The target is a 4Fe-4S ferredoxin iron-sulfur binding domain protein from Chrysiogenaceae.

Target sequence: MAQNKRWTIVLDPDKCIDCKACDVACKRENGIDAKGKQDVRRNWIGTEGIQGTYPNLKQTFQPEQCHQCANPPCVPVCPVKATYAREDGVIVVNKSTCIGCTLCVISCPYGARYMSENRKADKCDFCSHRVAQGKVPACVDTCPTKVRVFGDMNDPNSAVSRLLRANPKARVLQPEKGTKPNLHYIS

Starting minibinder: QPPTFEAITELAEELREALRKGLSKEEFIKLFKEVFSRLIEIVKEHTGEGDPSKAKYRFLNDDFLEEIDENAVENSKEHGHLFDEHHQ

Modelled complex:
Amino acid sequence: MAQNKRWTIVLDPDKCIDCKACDVACKRENGIDAKGKQDVRRNWIGTEGIQGTYPNLKQTFQPEQCHQCANPPCVPVCPVKATYAREDGVIVVNKSTCIGCTLCVISCPYGARYMSENRKADKCDFCSHRVAQGKVPACVDTCPTKVRVFGDMNDPNSAVSRLLRANPKARVLQPEKGTKPNLHYIS
Amino acid sequence: QPPTFEAITELAEELREALRKGLSKEEFIKLFKEVFSRLIEIVKEHTGEGDPSKAKYRFLNDDFLEEIDENAVENSKEHGHLFDEHHQ
């Protein structure tokens, strides 16, 4: 029996309505920016701006967060090994070890890390505490249009595995950076 | 070949070496400030145009650099034992 999960999120940006529920739920679940002073978040909605020529304009919304990369630049640049990769593919930060140097924040090509008010690096960890209890991440649970699907990519019968087989044109962001991102976008 | 990653890796090695040498707190703080100032210059030179991660650089300012001293001292005290005790 395989004991190694490969936690993954598959995203369908075409379903996104820019409601920000994912950001709000993440902040409540994980205590992000509780004092409201930093304007930081683990997930956000990106946009390519308005595309096309009037009257054929289109605006797309792209939910983003840490990609839990298989070749993460944030791990080797940590001088104190506070940032490390778990066997289930989640990249975690040991806050007690972090010295606040920001190297990992600057090294991330996705902007997925920030410095908390305690000068510790912080990022999405797929809500590890919820997943340990058999729940999905808060951003997945709250989305009214089901943009995000969470699951184990090593399970061929999981929803994420079925989605990826059904969508062979699925993409990752900035594949040329060699990070091997583990967020897959199907639209 | 991202030159930004190579520059950051060099800074990381400087910090690792300082932690191994056991620099005084004052020496470590001066090195930390110097490394962080160099990091700010790297960001200014290599900010990605159209990069959705531009928001990640909003915290880089003179106020943040000023606050690093207090956090760096506290964190260096907590951290030194973890490296030395488990080496090898």

All structures and outcomes here are computed, and none has been measured in an experiment.

Round 1. Binder R16 hydrogen-bonds to the backbone of target P76 and C78 and rests on P79. A72 and F83 graze target I99 and K81 respectively, while L82 has no lasting contact. R16L/A72T/L82Q/F83L: keep or toss?

Prediction: Toss; modelled binding worsens. The variant cannot be placed reliably. Leucine cannot supply arginine's side-chain hydrogen bonds, a plausible cost, though any of the mutations could contribute.

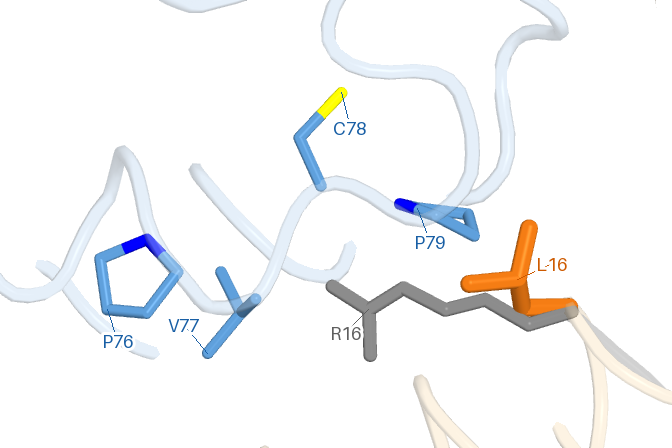
R16L beside target P76, C78 and P79, with the old side chain gray, the new one orange and target residues blue. Only one of the repeated predictions is pictured each time, with dashes for its possible hydrogen bonds; only those that persist from model to model count as bonds in the text.

Round 2. In helix 1, binder I8 sits against target V77, L103, I106 and S107. Would I8L be preferred over the starting design?

Prediction: Yes, it is expected to bind better and becomes the working design. L8 retains I106 and S107. Binder A72 settles against target I99, while L60 and F64 leave target I106 and T102. Leucine's shape may suit this largely hydrophobic patch, though the contacts alone do not explain the gain.

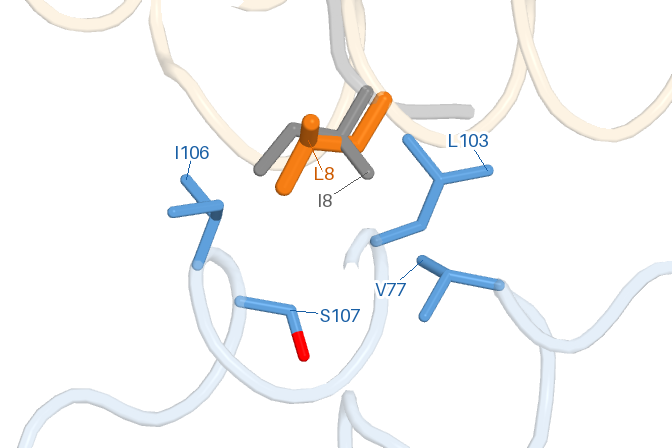
I8L among target V77, L103, I106 and S107.

Round 3. Binder V43 and Y57 touch target I106, K56 touches target G111, and R58 meets target K37 and forms a salt bridge with D39. Is V43A/K56L/Y57A/R58Y predicted to be the better binder?

Prediction: No, predicted far worse, with no dependable placement. Trimming the cover over I106 while removing positive charges may strip away too much support.

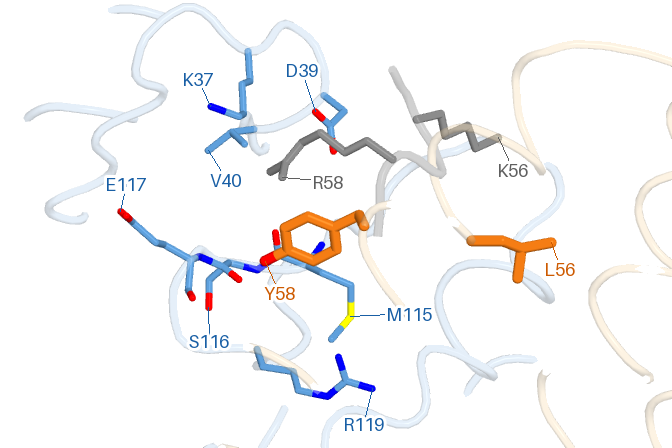
R58Y and K56L overlaid on the earlier pose, near target K37, D39 and M115.

Round 4. Binder R58, in helix 3, lies against target K37 and pairs with D39. Is R58L a stronger binder?

Prediction: No, it is computed to be weaker. L58 makes no consistent target contact, and the missing salt bridge is the likely cost.

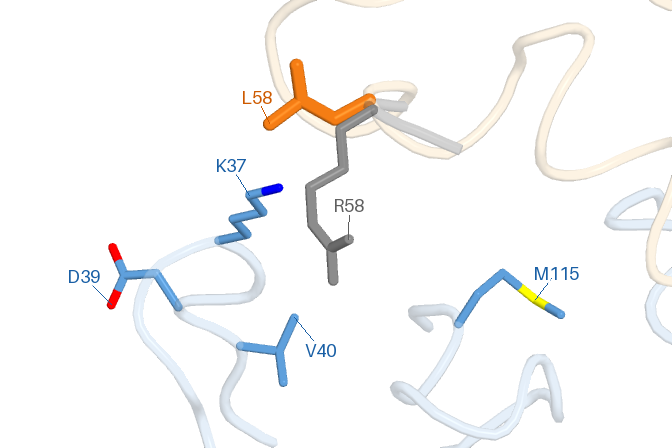
R58L near target K37 and D39.

Round 5. In helix 2, binder F28 touches target I99 and F36 touches target T102. Binder I68 and H86 only brush target I99 and K81. F28E/F36V/I68M/H86R: keep or toss?

Prediction: Toss; predicted binding worsens. None of the new side chains holds a contact. Binder F32 loses target C101 and A72 loses target I99, although L60 regains target I106. Losing aromatic bulk probably hurts, but no mutation is isolated.

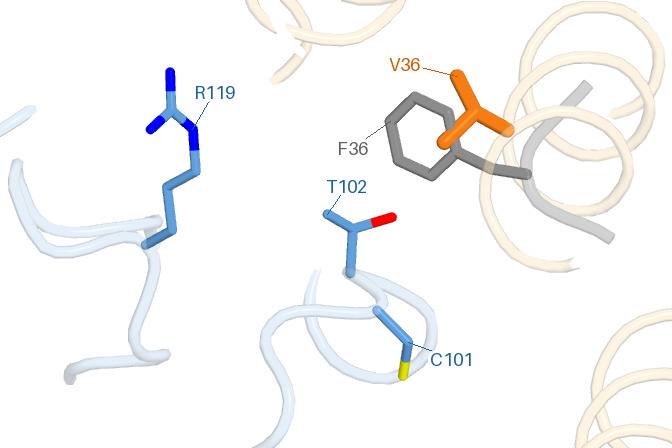
F36V near target C101, T102 and R119.

Round 6. Binder L15, in helix 1, rests on target P79, and R58 engages target K37 and D39. Binder K54 and L82 have no regular partners on the target. Would L15I/K54R/R58L/L82I be preferred over the working design?

Prediction: Yes, it is modelled to bind better, and these mutations join I8L in the working design. I15 touches target P79 and L103, I82 skims target I99, and R54 and L58 hold no contact. Binder Q1 gains hydrogen bonds to target N71 and contact with P73, while F28 leaves target I99. Since R58L alone hurt, the other mutations presumably outweigh it together.

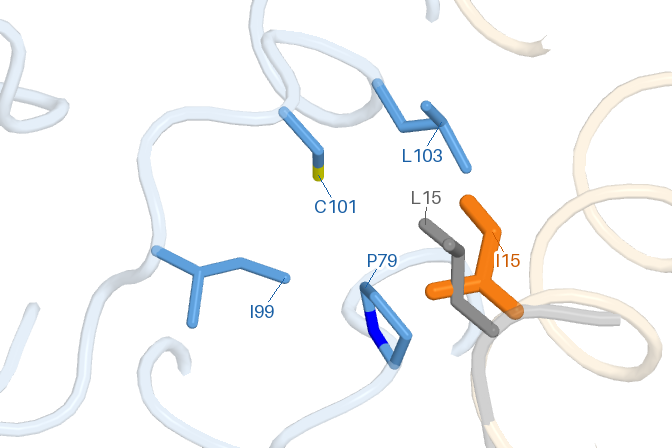
L15I beside target P79 and L103.

Round 7. Binder P2 touches target P73 and P109, and A12 touches target V77. Binder P3 and N71 graze target K177 and N118. Is P2Y/P3D/A12F/N71K predicted to be the better binder?

Prediction: No, predicted far worse. No trustworthy arrangement emerges. Phenylalanine may crowd V77 where alanine fitted, though the other mutations could also be responsible.

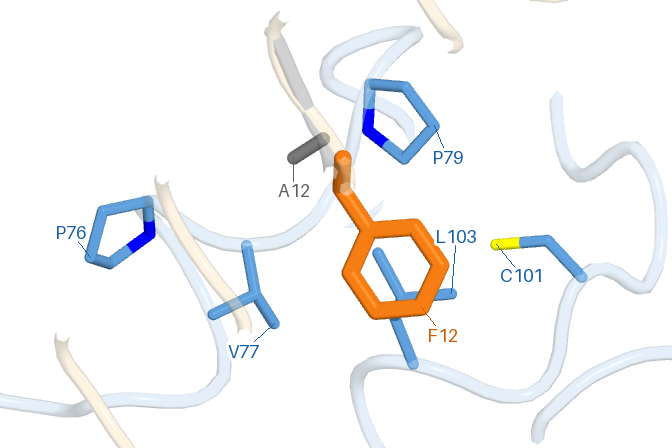
A12F overlaid on the earlier pose, near target P76, V77 and P79.

Round 8. Binder F36 now lies against target C101. Is F36S a stronger binder?

Prediction: No, it is expected to be far weaker. S36 has no lasting contact, and binder Q1 loses target N71 and P73. Small, polar serine probably leaves a hydrophobic gap and may loosen the binder's own core.

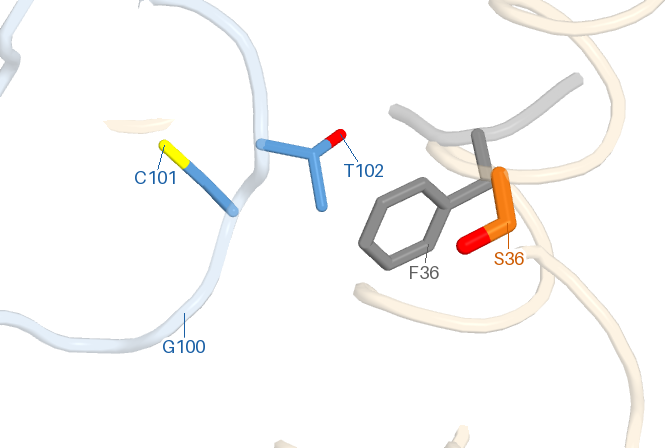
F36S near target G100, C101 and T102.

Round 9. From the loop after helix 3, binder F59 nestles against target T102, V105 and M115. F59P: keep or toss?

Prediction: Toss; computed binding worsens. P59 only brushes T102, and binder Y57 loses its hydrogen bond and packing with target I106. Proline likely lacks the reach to fill this patch and may bend the loop.

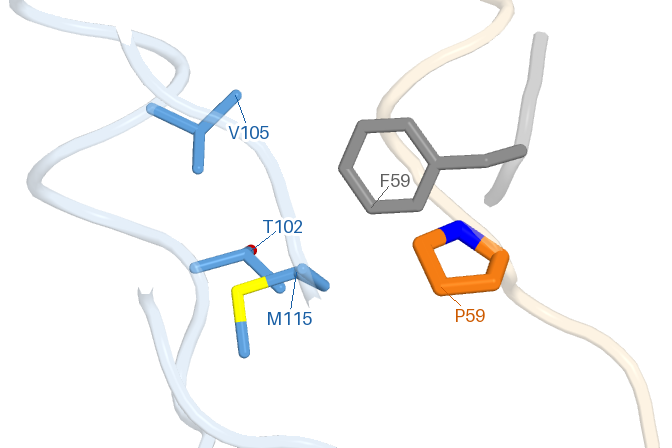
F59P beside target T102, V105 and M115.

Round 10. Binder P3 skims target K177, and F5 covers target P73, P76 and V77. L8 meets target V77, I106 and S107, and F36 meets target C101. Would P3W/F5N/L8Y/F36S be preferred over the working design?

Prediction: No, the working design is modelled to bind far better. The variant's placement is uncertain. F36S was very damaging alone, so this says little about its companions.

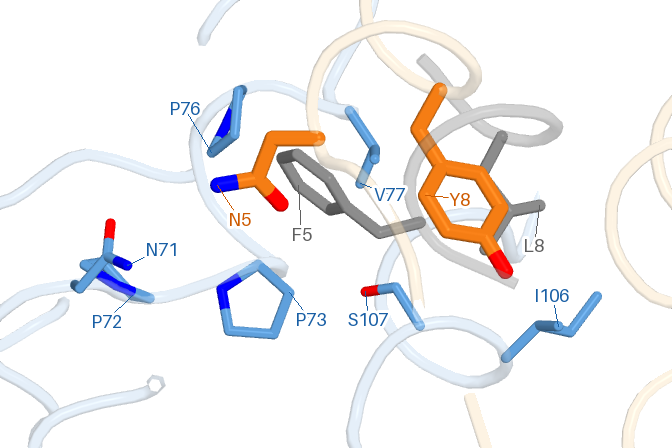
L8Y and F5N near target P73, P76, V77, I106 and S107.

Round 11. In helix 4, binder N75 hydrogen-bonds to the backbone of target C98. Is N75T predicted to be the better binder?

Prediction: No, predicted comparable, so N75 stays. T75 trades the bond for packing against target I99. Binder H79 now bonds to the C98 backbone, and E78 forms a salt bridge with target K120, which may offset the loss.

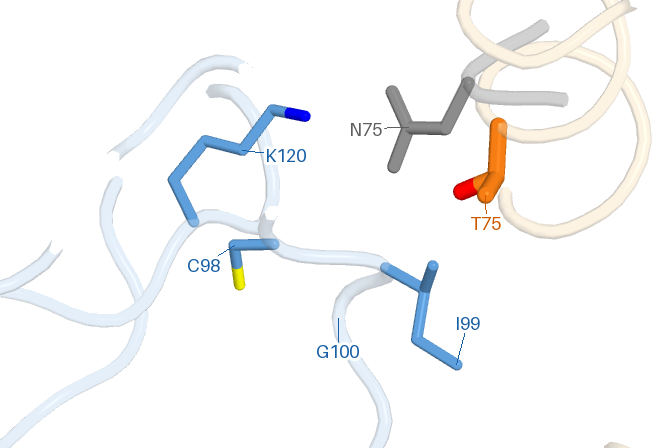
N75T near target C98, I99 and K120.

Round 12. Binder N75 again starts bonded to the backbone of target C98. Is N75Y a stronger binder?

Prediction: No, it is computed to be weaker. Y75 also reaches target I99, but the compensating bonds seen with threonine do not appear. Binder Q1 loses target P73 and L8 loses target V77, suggesting that the large ring disturbs the fit.

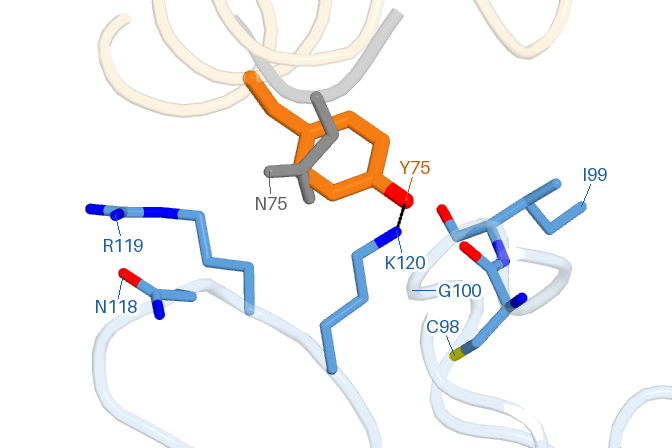
N75Y near target C98 and I99, with the old binder overlaid on the new pose.

Round 13. Binder K56, in helix 3, leans on target G111. K56F: keep or toss?

Prediction: Toss; modelled binding worsens. F56 meets target I106 instead, and the binder shifts. Q1 loses target P73 and its bond to the target N71 backbone, while Y57 loses its bond to target I106. The ring may favor the hydrophobic patch at the expense of the wider fit.

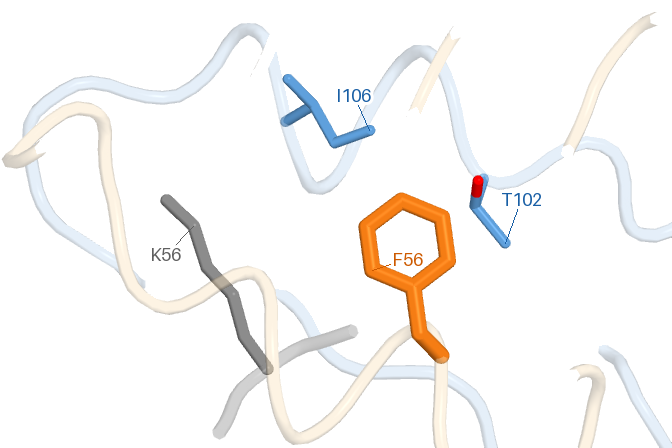
K56F near target T102 and I106, with the old binder overlaid on the new pose.

Round 14. Binder H79, in helix 4, touches target T97. Would H79W be preferred over the working design?

Prediction: No, the working design is expected to bind better. W79 keeps T97 and adds target V80, so the contacts do not explain the decline.

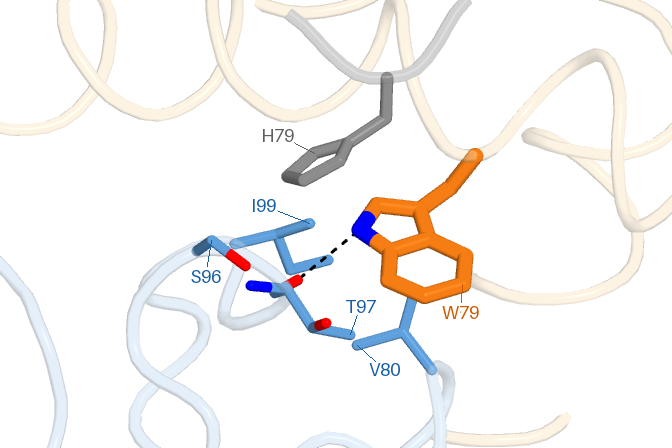
H79W near target V80 and T97, with the old binder overlaid on the new pose.

Round 15. Binder Q1 hydrogen-bonds to target N71, touches P73 and shares a backbone-to-backbone bond with K177. Is Q1M predicted to be the better binder?

Prediction: No, predicted comparable, so Q1 stays. M1 lies against target N71 and P73 and keeps the K177 bond. Binder Y57 loses its bond to target I106, and F59 leaves target T102. Methionine's packing may stand in for glutamine's polar contacts.

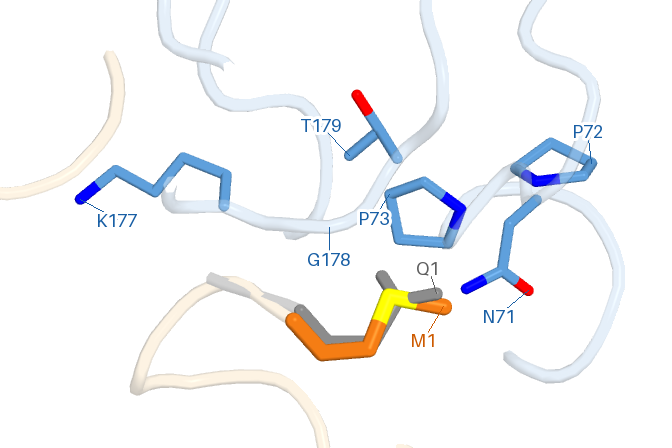
Q1M beside target N71, P73 and K177.

Round 16. Binder V43, in helix 2, presses against target I106. Is V43D a stronger binder?

Prediction: No, it is modelled as far weaker, with no reliable placement. Burying aspartate's charge against a hydrocarbon side chain is probably costly.

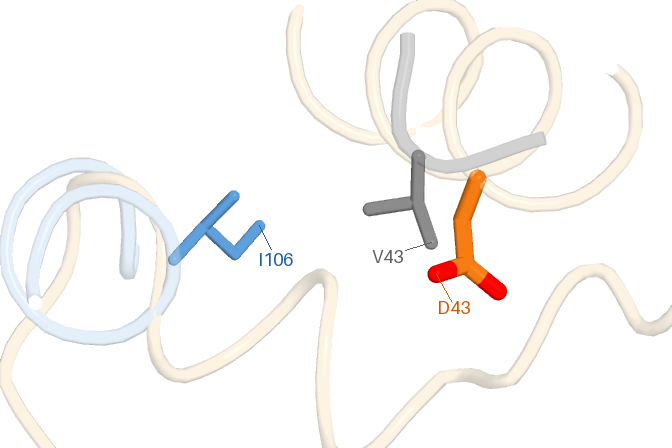
V43D overlaid on the earlier pose, beside target I106.

Round 17. Binder L19, in helix 1, only grazes target V80 and I99. L19Q: keep or toss?

Prediction: Toss; predicted binding worsens sharply. Q19 brushes target P79 and V80, and binder Q1 loses target N71 and P73. Such slight local contacts do not explain so large a drop; leucine may help hold the binder's helices in place.

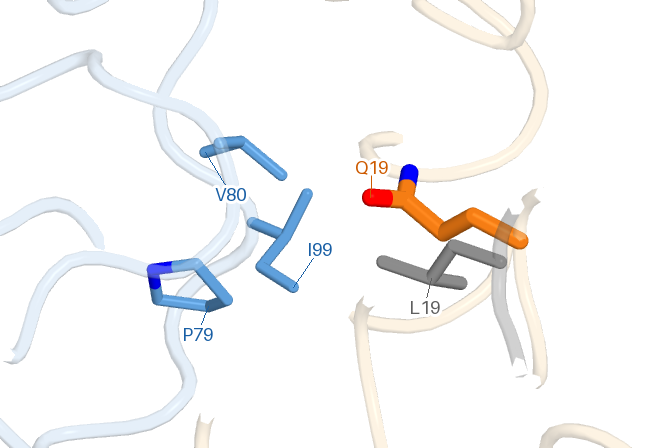
L19Q near target P79, V80 and I99.

The best design overall is I8L/L15I/K54R/R58L/L82I. It is predicted to bind far better than the start, with moderate confidence in its modelled interface.

Final sequence: QPPTFEALTELAEEIREALRKGLSKEEFIKLFKEVFSRLIEIVKEHTGEGDPSRAKYLFLNDDFLEEIDENAVENSKEHGHIFDEHHQ

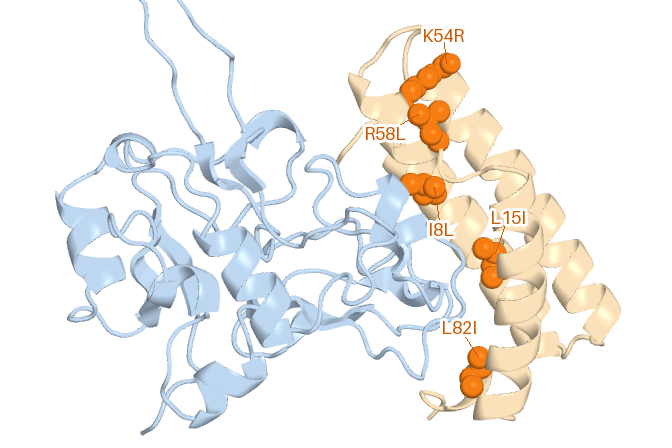
The final complex, with the target pale blue, the binder pale orange and side chains that differ from the start as orange spheres.

The predictions favor hydrophobic cover over target V77, P79, C101, L103 and I106. On the binder, that means leucine over isoleucine at 8, phenylalanine at 36 and nonpolar valine at 43, supported by F59 against target T102, V105 and M115 and by leucine at 19. I15, aromatic F5, small A12 and hydrogen-bonding R16 also line the interface, though they were changed only in groups.

At the rim, the predictions tolerate glutamine or methionine at binder position 1 and asparagine or threonine at 75. The salt bridge from binder R58 appears useful but dispensable. They disfavor large aromatic replacements at 56, 75 and 79, proline at 59 and, most strongly, polar or charged side chains at 19, 36 and 43.